# Nanobody designs against the flagellar protein FliT from Desulfitobacterium

Target sequence: MTEKTPESLWQDYLFLTKEMLKFLDKKDMELFHDLMSQRERMQTLIEETPDQGFRSSPEGRKLLTEIQGEDQILMSHFQATHSKAKHHHQVAEAYSGGNQRPVNHRNWVR

Starting nanobody, numbered sequentially along the chain: QVQLVESGGGSVQAGGSLRLSCAASGNIDSIKTIGWFRQGPGKEREGVASISTRLDRTYYTDSVKGRFTISQDNAKNTIYLQMNSLKPEDTAMYFCAGRELYLLGGMSPSRYAYWGRGTQVTVSS

Computed backbone of the complex, before any changes:
């Protein structure tokens, strides 16, 4: 039995996607990025492996639909984290202008 | 280079317990999953259990689930296999193996890059 069937490779991809979401939510960004790197390597291996009709099969379509769903959730959680960081940064900059720092506040220096 | 060294094998009567150790040394940061494999007389090498400690995940084959426990000593880079309720069918050479991916299931020997030399477990009836 080969150990690189299309189904097994896509199942591994799904596993890594779910773990990425888990550690994104735990804010372990080092592990999140390491998992993402492995998922990228899995994608390369999938591209190098003959599909043998798997993606168009009922089993393949079901698995890929699940992967797409998990990836959409992952992207939504990532964007929410990214958006919060962006909002906080924008608020801080606005207050630096009016409440301007000490940065240097320099002037007040700030 | 990575080195894996097993210890703790021996002879025990059926129903007994043994604890195997796998000490990892060298460039161990590259190892993401460690598994225990075994090879009985006249049989193919088969997976037993695996652990990915960064993920806090473990995997067990059905034949050992509930009887064996895989764990890690965080202080020593050592992976343990606690084997309880041992049966004569558990008699085998036990191998520690490592891989650079976080994947735990589908324990085919060909998916593992690093191997120890093995430790013998003999369970008498």
């Amino acid at each position: 039995m080969t150990e690189k069937t299309p189904e097994s490779l896509w199942q591994d991809y799904l596993f890594l996607t779910k773990e990425m979401l888990k550690f994104l939510d735990k804010k372990d960004m080092e592990l999140f990025h390491d998992l993402m790197s492995q998922r990228e390597r899995m994608q390369t291996l999938i591209e190098e492996t003959p599909d043998q009709g798997f993606r168009s099969s009922p089993e393949g379509r079901k698995l890929l639909t699940e992967i797409q769903g998990e990836d959409q959730i992952l992207m939504s959680h990532f964007q929410a984290t990214h958006s919060k960081a962006k909002h906080h940064h924008q608020v801080a900059e606005a207050y630096s202008g009016g409440n301007q720092r000490p940065v240097n506040h320099r002037n007040w220096v700030r | 280079q990575v080195q894996l060294v097993e210890s703790g094998g021996g002879s025990v009567q059926a129903g007994g317990s043994l604890r195997l150790s796998c000490a990892a040394s060298g460039n161990i940061d590259s190892i993401k999953t460690i598994g225990w494999f075994r090879q009985g007389p006249g049989k193919e090498r088969e997976g037993v259990a695996s652990i990915s400690t960064r993920l806090d995940r473990t995997y067990y084959t059905d034949s050992v689930k509930g009887r064996f426990t895989i764990s890690q000593d965080n202080a020593k880079n050592t992976i343990y296999l606690q084997m309880n309720s041992l049966k004569p069918e558990d008699t085998a050479m036990y191998f520690c193996a490592g891989r650079e991916l976080y994947l735990l299931g589908g324990m085919s020997p060909s998916r593992y890059a690093y191997w120890g030399r093995g430790t013998q477990v003999t369970v008498s009836s």

All structures and binding effects described here are computed predictions, and none is a measurement.

## G105F

Binder G105, in CDR3, has no consistent contact with the target. With phenylalanine there, predicted binding is improved, and the mutant becomes the parent. The new ring rests against target F15, and binder L103 also reaches target M42. The gain probably comes from covering a hydrophobic patch of helix that glycine leaves open.

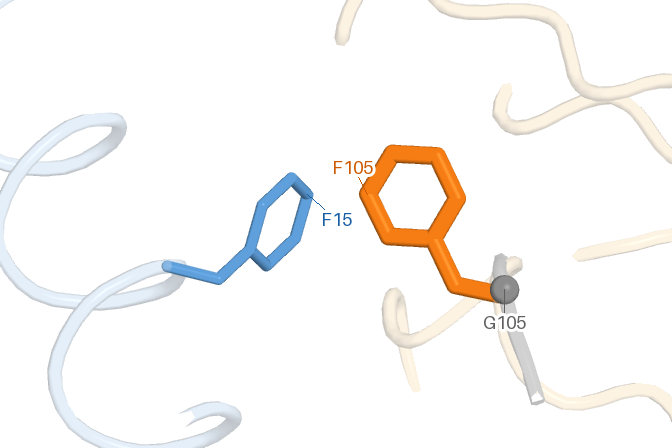
G105F beside target F15, with the old side chain in gray, the new one in orange and target residues in blue. The close-ups each come from a single predicted structure, whose polar contacts are dashed; some don't hold up in repeat predictions, and the text doesn't count them.

## L55I

Binder L55, in CDR2, nestles among target F15, E19, F23, L31 and L35, and its backbone hydrogen-bonds to target K22. Isoleucine greatly reduces predicted binding, so leucine stays. The mutant cannot be placed reliably on the target. Isoleucine is just as hydrophobic but branches closer to the backbone, which suggests that this pocket is selective about shape.

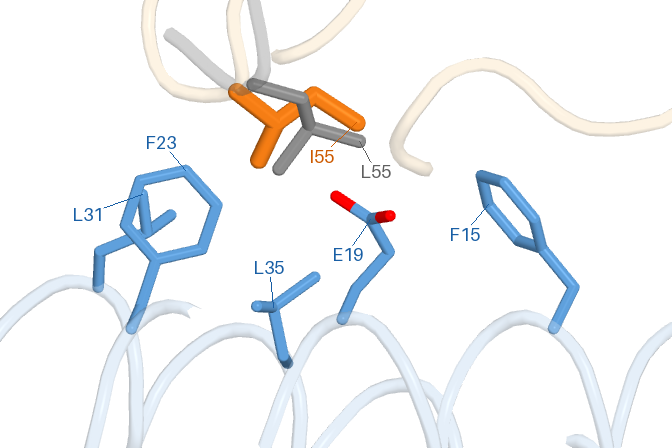
L55I with target F15, E19, F23, L31 and L35.

## L55Q

This change puts a polar amide in the same largely hydrophobic pocket, where binder L55 meets target F15, F23, L31 and L35. Predicted binding is sharply reduced and the parent is kept. No dependable complex emerges, plausibly because burying glutamine costs hydrogen bonds to water that these neighbors cannot replace.

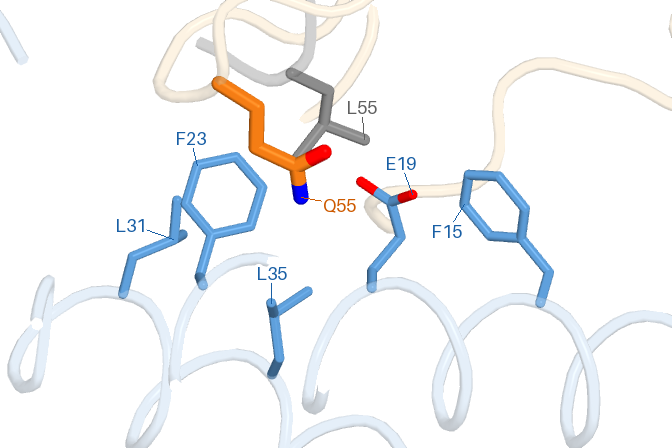
L55Q with target F15, E19, F23, L31 and L35.

## S30K + G106S

Neither binder S30 in CDR1 nor G106 in CDR3 engages the target consistently. Together the changes improve predicted binding, and both are carried forward. Binder K30 remains out of contact, while S106 only grazes target T2. So little contact does not explain the gain, and neither change can be credited alone.

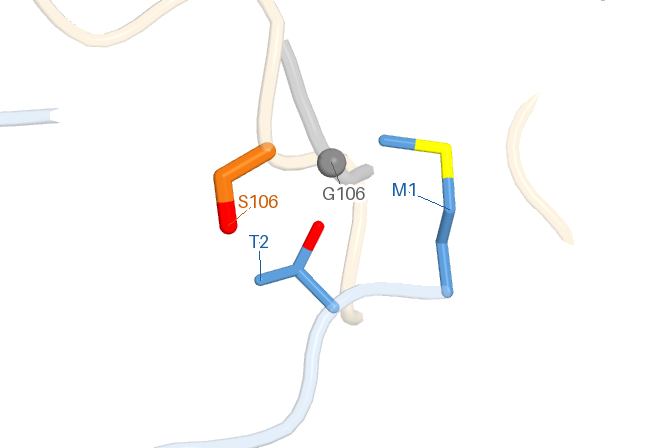
G106S with target M1 and T2.

## Y59F + S108R + R111T

Binder Y59, in CDR2, sits off the interface. In CDR3, S108 brushes target M1 and T2, and R111 brushes target E3 and K4. Predicted binding is reduced, and the parent stands.

Binder R108 now lies against target E3, while F59 and T111 make no lasting contact. The nanobody settles differently: its R57 reaches target F15, its F105 reaches target Q11, and its L104 backbone hydrogen-bonds to target D12. However, binder L103 leaves target F15 and L16, and that lost hydrophobic contact may outweigh the additions.

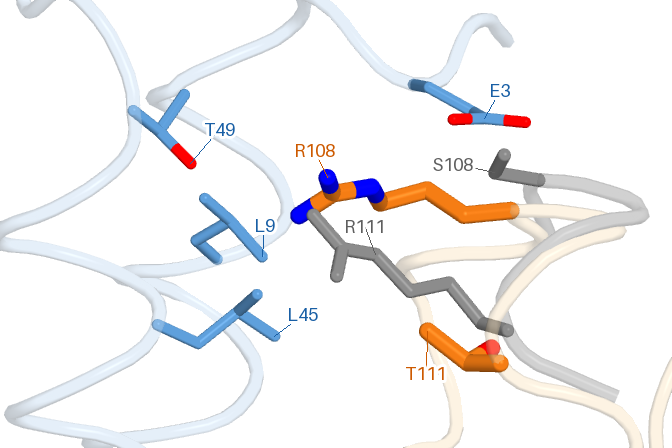
S108R + R111T with target E3, L9, L45 and T49, the old binder overlaid on the new pose.

## R57S + M107L

Binder R57, in CDR2, forms a salt bridge with target E19, though it also lies near the like charge of target K22. Binder M107, in CDR3, just reaches target M1. The pair causes a large reduction in predicted binding and is dropped. Binder S57 only skims target E19 and K22, and L107 has no regular partner. The missing salt bridge is the likelier cause, although this mutant does not separate the changes.

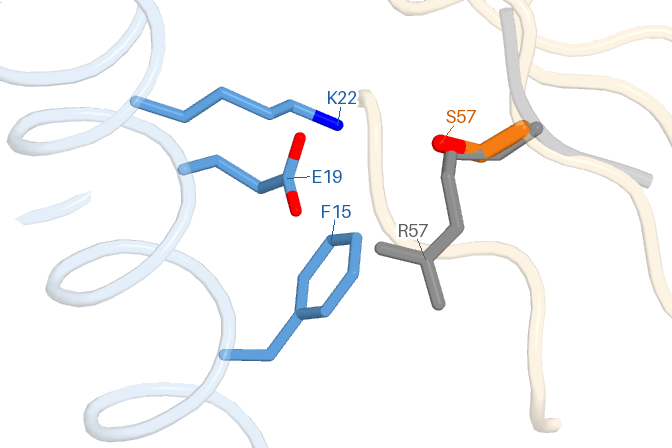
R57S with target F15, E19 and K22.

## R54T + R57G

In CDR2, binder R54 pairs with target D28 and leans on target L31, while R57 pairs with target E19. Replacing both reduces predicted binding, so the arginines remain.

Binder T54 and G57 make only glancing contact, with target V109 and F15 respectively. The nanobody repositions, gaining a salt bridge from its D56 to target K22 and CDR3 contacts with target Q11 and D12. It loses the links from its K32, E100 and L103 to target D34, Q38 and F15, respectively. The new contacts apparently compensate only in part for the lost ones.

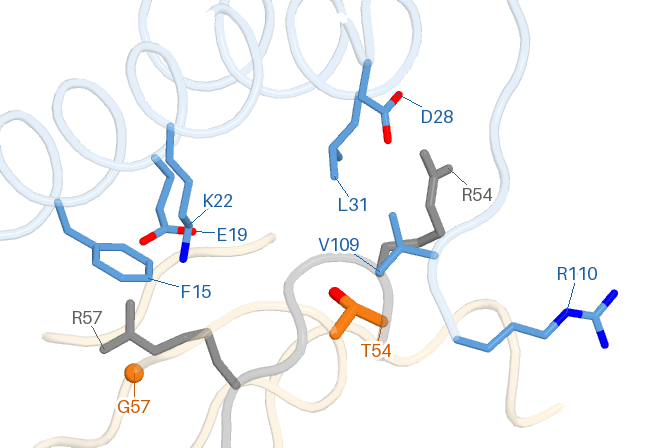
R54T + R57G with target F15, E19, K22, D28, L31, V109 and R110.

## L55F + Y59R

Binder L55 fills the pocket around target F23 and L31, whereas binder Y59 has no stable partner. Predicted binding is heavily reduced, and neither change is kept. The mutant has no trustworthy placement. An aromatic ring may be too bulky for the pocket, but the added charge at binder position 59 could also contribute.

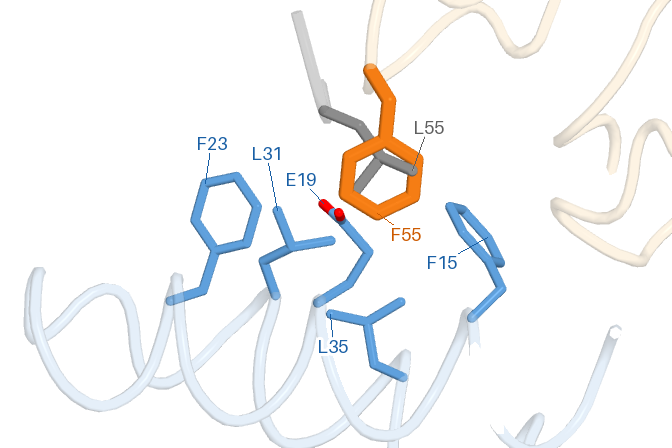
L55F with target F15, E19, F23, L31 and L35.

## L55P + L103R + S106R

Along with the pocket residue L55, this mutant replaces binder L103, which lies against target D12, F15 and L16, and binder S106, which grazes target T2. The result is a large reduction in predicted binding, and the parent is retained. How the mutant would sit is unresolved. Proline constrains the CDR2 backbone and R103 brings charge to a partly hydrophobic surface, so either could be responsible, as could R106.

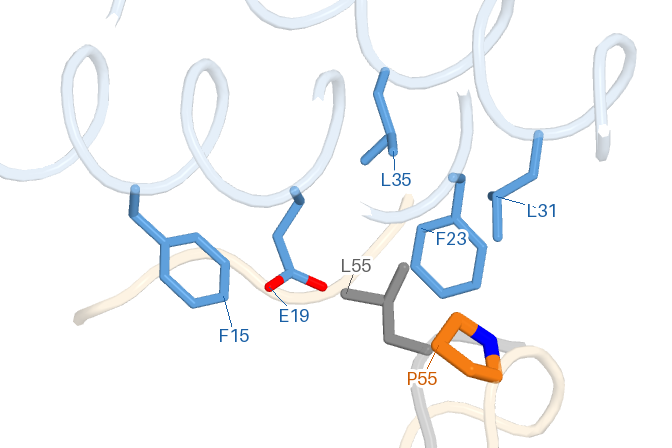
L55P with target F15, E19, F23, L31 and L35.

## D56G

Binder D56 lies between L55 and R57 in CDR2 and makes no sustained target contact. With glycine, predicted binding is greatly reduced, so aspartate stays.

Binder G56 makes no contact either, but the complex rearranges. Binder K32, L55 and E100 lose their links to target D34, L35 and Q38, respectively. Binder R57 gains target F15, and CDR3 gains target S8 and D12. Aspartate may hold the loop in a shape that flexible glycine cannot maintain.

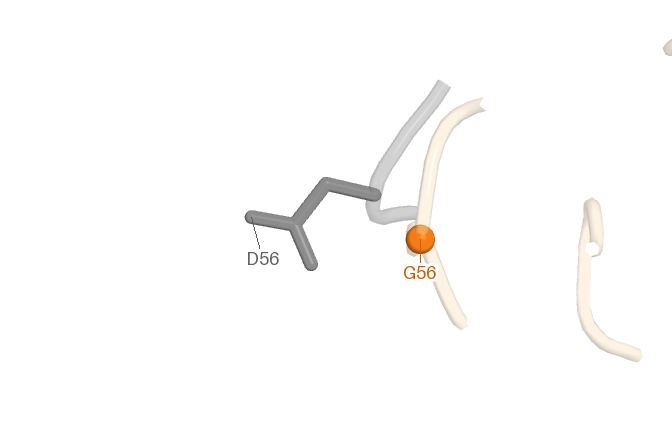
D56G, with the old binder overlaid on the new pose and no target residue near enough to draw.

## K32N + R57D + S106H

Binder K32, in CDR1, forms a salt bridge with target D34, as R57 does with target E19. Binder S106 lightly touches target T2. These changes sharply reduce predicted binding and are discarded. No reliable bound arrangement is found. Removing both positive charges and setting an aspartate near target E19 would probably turn attraction into repulsion, though the individual effects are unknown.

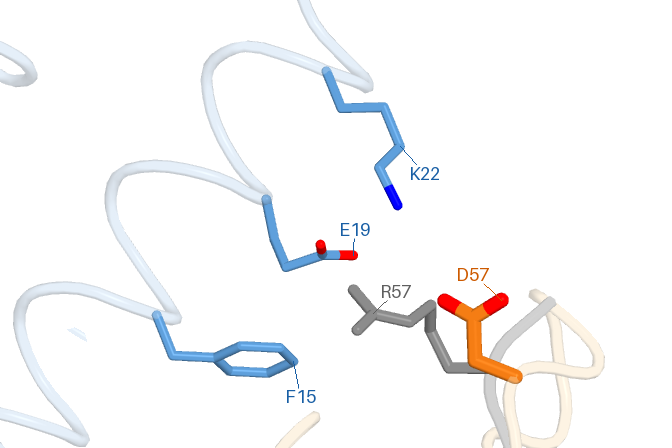
R57D with target F15, E19 and K22.

## M107L

Binder M107, which has only a faint contact with target M1, is now changed alone. Predicted binding is essentially unchanged, and the parent keeps methionine. Leucine makes no consistent contact, so little seems to be gained or lost. Because the parent is the same, this points to R57S as the main cause of the loss in R57S + M107L.

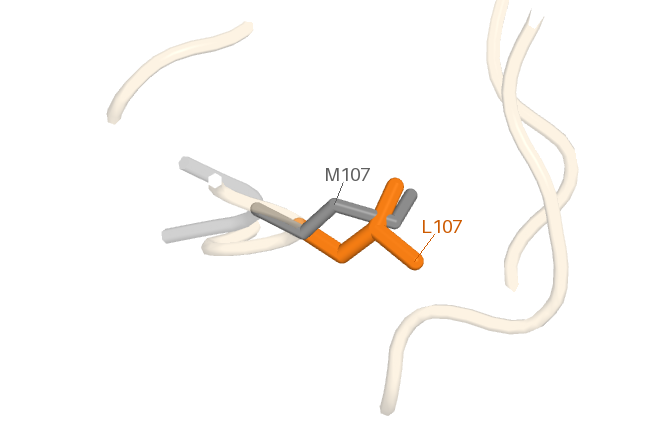
M107L, with no target residue near enough to draw.

## R54F + L55Y + R111E

Binder R54 contacts target D28 and L31, L55 occupies the adjoining pocket, and R111 skims target E3 and K4. Predicted binding is reduced by a wide margin, leaving the parent in place. The modelled complex is too uncertain to read contacts from. Possible causes include the lost salt bridge, a tyrosine crowding the pocket and a new negative charge near target E3.

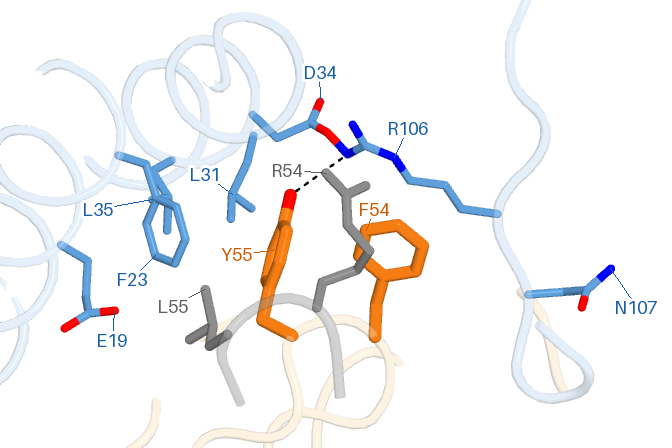
R54F + L55Y with target E19, F23, L31, D34, L35, R106 and N107.

## S52L + S108G + R111L

Binder S52, in CDR2, has no regular target contact. Binder S108 brushes target M1 and T2, and R111 brushes target E3 and K4. Predicted binding is improved, and this mutant becomes the parent.

Binder L52 meets target F15, G108 makes a backbone-to-backbone hydrogen bond with target E3, and L111 rests against target K4 and L45. As the nanobody reseats, its R54 trades target D28 for D34, its K32 reaches target Q38, and its R57 reaches target F15. Binder Y102 loses its packing against target L31 and D34. Added hydrophobic contact is a plausible source of the gain, but no change is isolated.

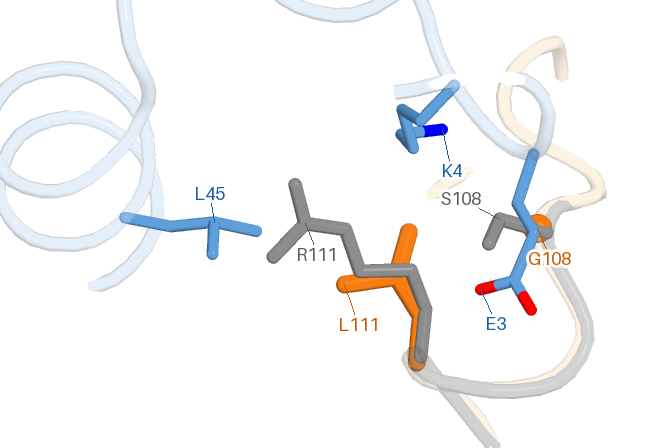
S108G + R111L with target E3, K4 and L45, the old binder overlaid on the new pose.

## L55V

In the new parent, binder L55 touches target F15, F23, L31 and L35. Shortening it to valine greatly reduces predicted binding, and leucine is kept. Valine still meets target F23 and L31 but no longer F15 or L35, and binder K32 slips off target Q38. Since isoleucine also fares badly, the pocket seems to need both leucine's reach and its branching pattern.

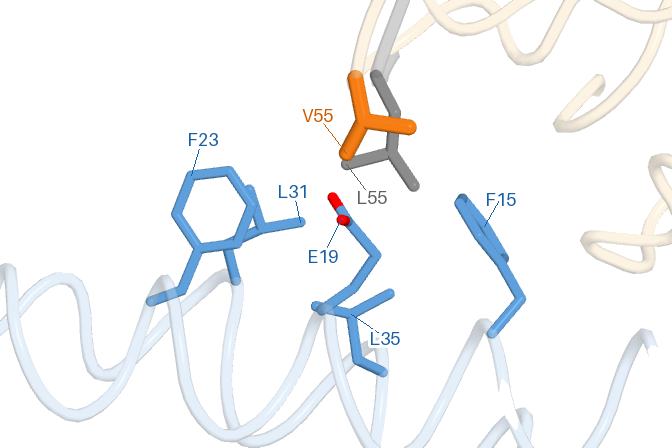
L55V with target F15, E19, F23, L31 and L35.

## L55I + E100S + S106G

Binder L55 sits in its pocket, and E100 in CDR3 hydrogen-bonds through its backbone to target Q38. In this parent, binder S106 hydrogen-bonds to target S8 and D12 through both side-chain and backbone atoms. Predicted binding is strongly reduced, so none of the changes is adopted. The mutant finds no convincing position. L55I alone was very costly in an earlier parent and may be enough here, although losing the serine hydroxyl could add to the damage.

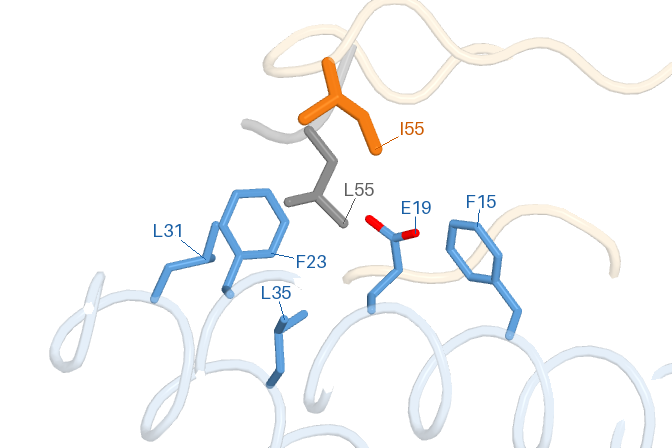
L55I with target F15, E19, F23, L31 and L35.

## M107L

This change is repeated in the current parent, where binder M107 just reaches target K4. Here predicted binding is improved, and leucine is carried forward. It again has no consistent target contact, so contacts do not explain the gain. The difference from the earlier test suggests that its effect depends on the surrounding sequence or on how the nanobody sits.

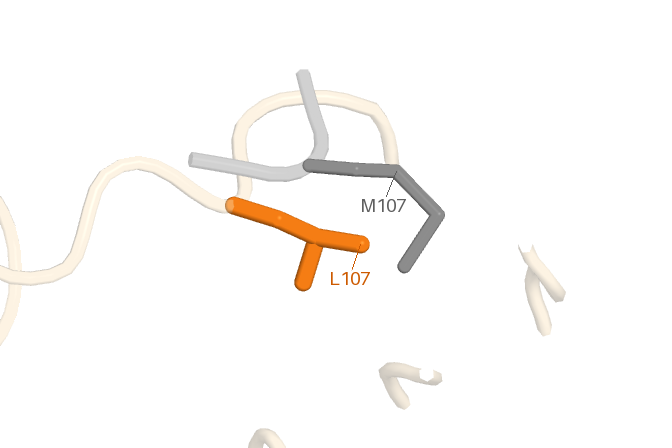
M107L, with no target residue close enough to be shown.

## R57L + S106G

Binder R57 lies against target F15 and pairs with target E19, still near target K22. Binder S106 hydrogen-bonds to target S8 and D12. Changing both brings a large reduction in predicted binding, and the parent is kept. No well-defined complex is predicted. Leucine cannot form the salt bridge and glycine lacks the hydroxyl, so the loss may reflect weakened polar anchoring in either loop or both.

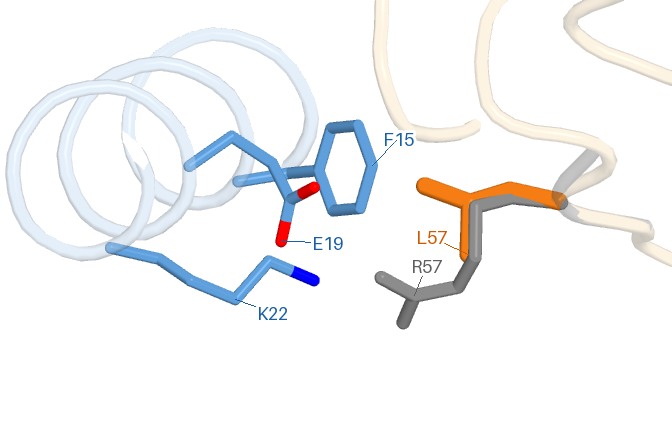
R57L with target F15, E19 and K22, the mutant overlaid on the parent's pose.

## The best design and what FliT wants from a binder

The best design carries S30K + S52L + G105F + G106S + M107L + S108G + R111L. Its predicted binding is greatly improved over the start, and its interface is modelled with confidence.

Final sequence: QVQLVESGGGSVQAGGSLRLSCAASGNIDKIKTIGWFRQGPGKEREGVASILTRLDRTYYTDSVKGRFTISQDNAKNTIYLQMNSLKPEDTAMYFCAGRELYLLFSLGPSLYAYWGRGTQVTVSS

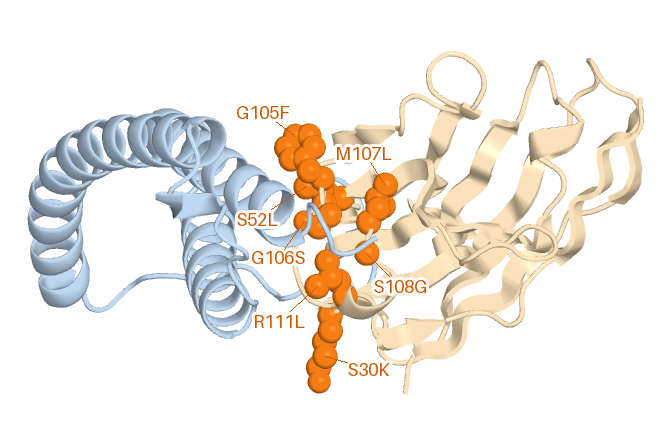
The whole final complex, with the target in pale blue, the binder in pale orange and the side chains that differ from the start as orange spheres.

The predictions favor hydrophobic cover of the target's helical face around F15, which binder L52, L55, R57, L104 and F105 all touch. Of the residues tried, only leucine suits binder position 55, against target F15, F23 and L31. Phenylalanine at binder position 105 helps even as a single change. Binder Y102 extends the surface over target L16, L35 and Q38, and binder L111 reaches target L45. Binder T53 and framework N74 also meet the target loop at W108, although neither was varied.

Around this core, the predictions favor positive charges facing the target's acidic residues: binder R57 opposite target E19, and binder K32 and R54 opposite target D34. Every mutant that removes one of these has reduced predicted binding, though each carries other changes too. A small hydrogen-bonding side chain, serine, fits binder position 106 beside target S8 and D12. The CDR3 backbone supplies further hydrogen bonds to target D12 and Q38.

The predictions argue against beta-branched or polar residues at binder position 55, and probably against aromatics and proline there. They also disfavor giving up the salt bridges or replacing binder D56 with glycine. Positions with little or no target contact still deserve care, since changes at binder 56 and 107 can each move predicted binding.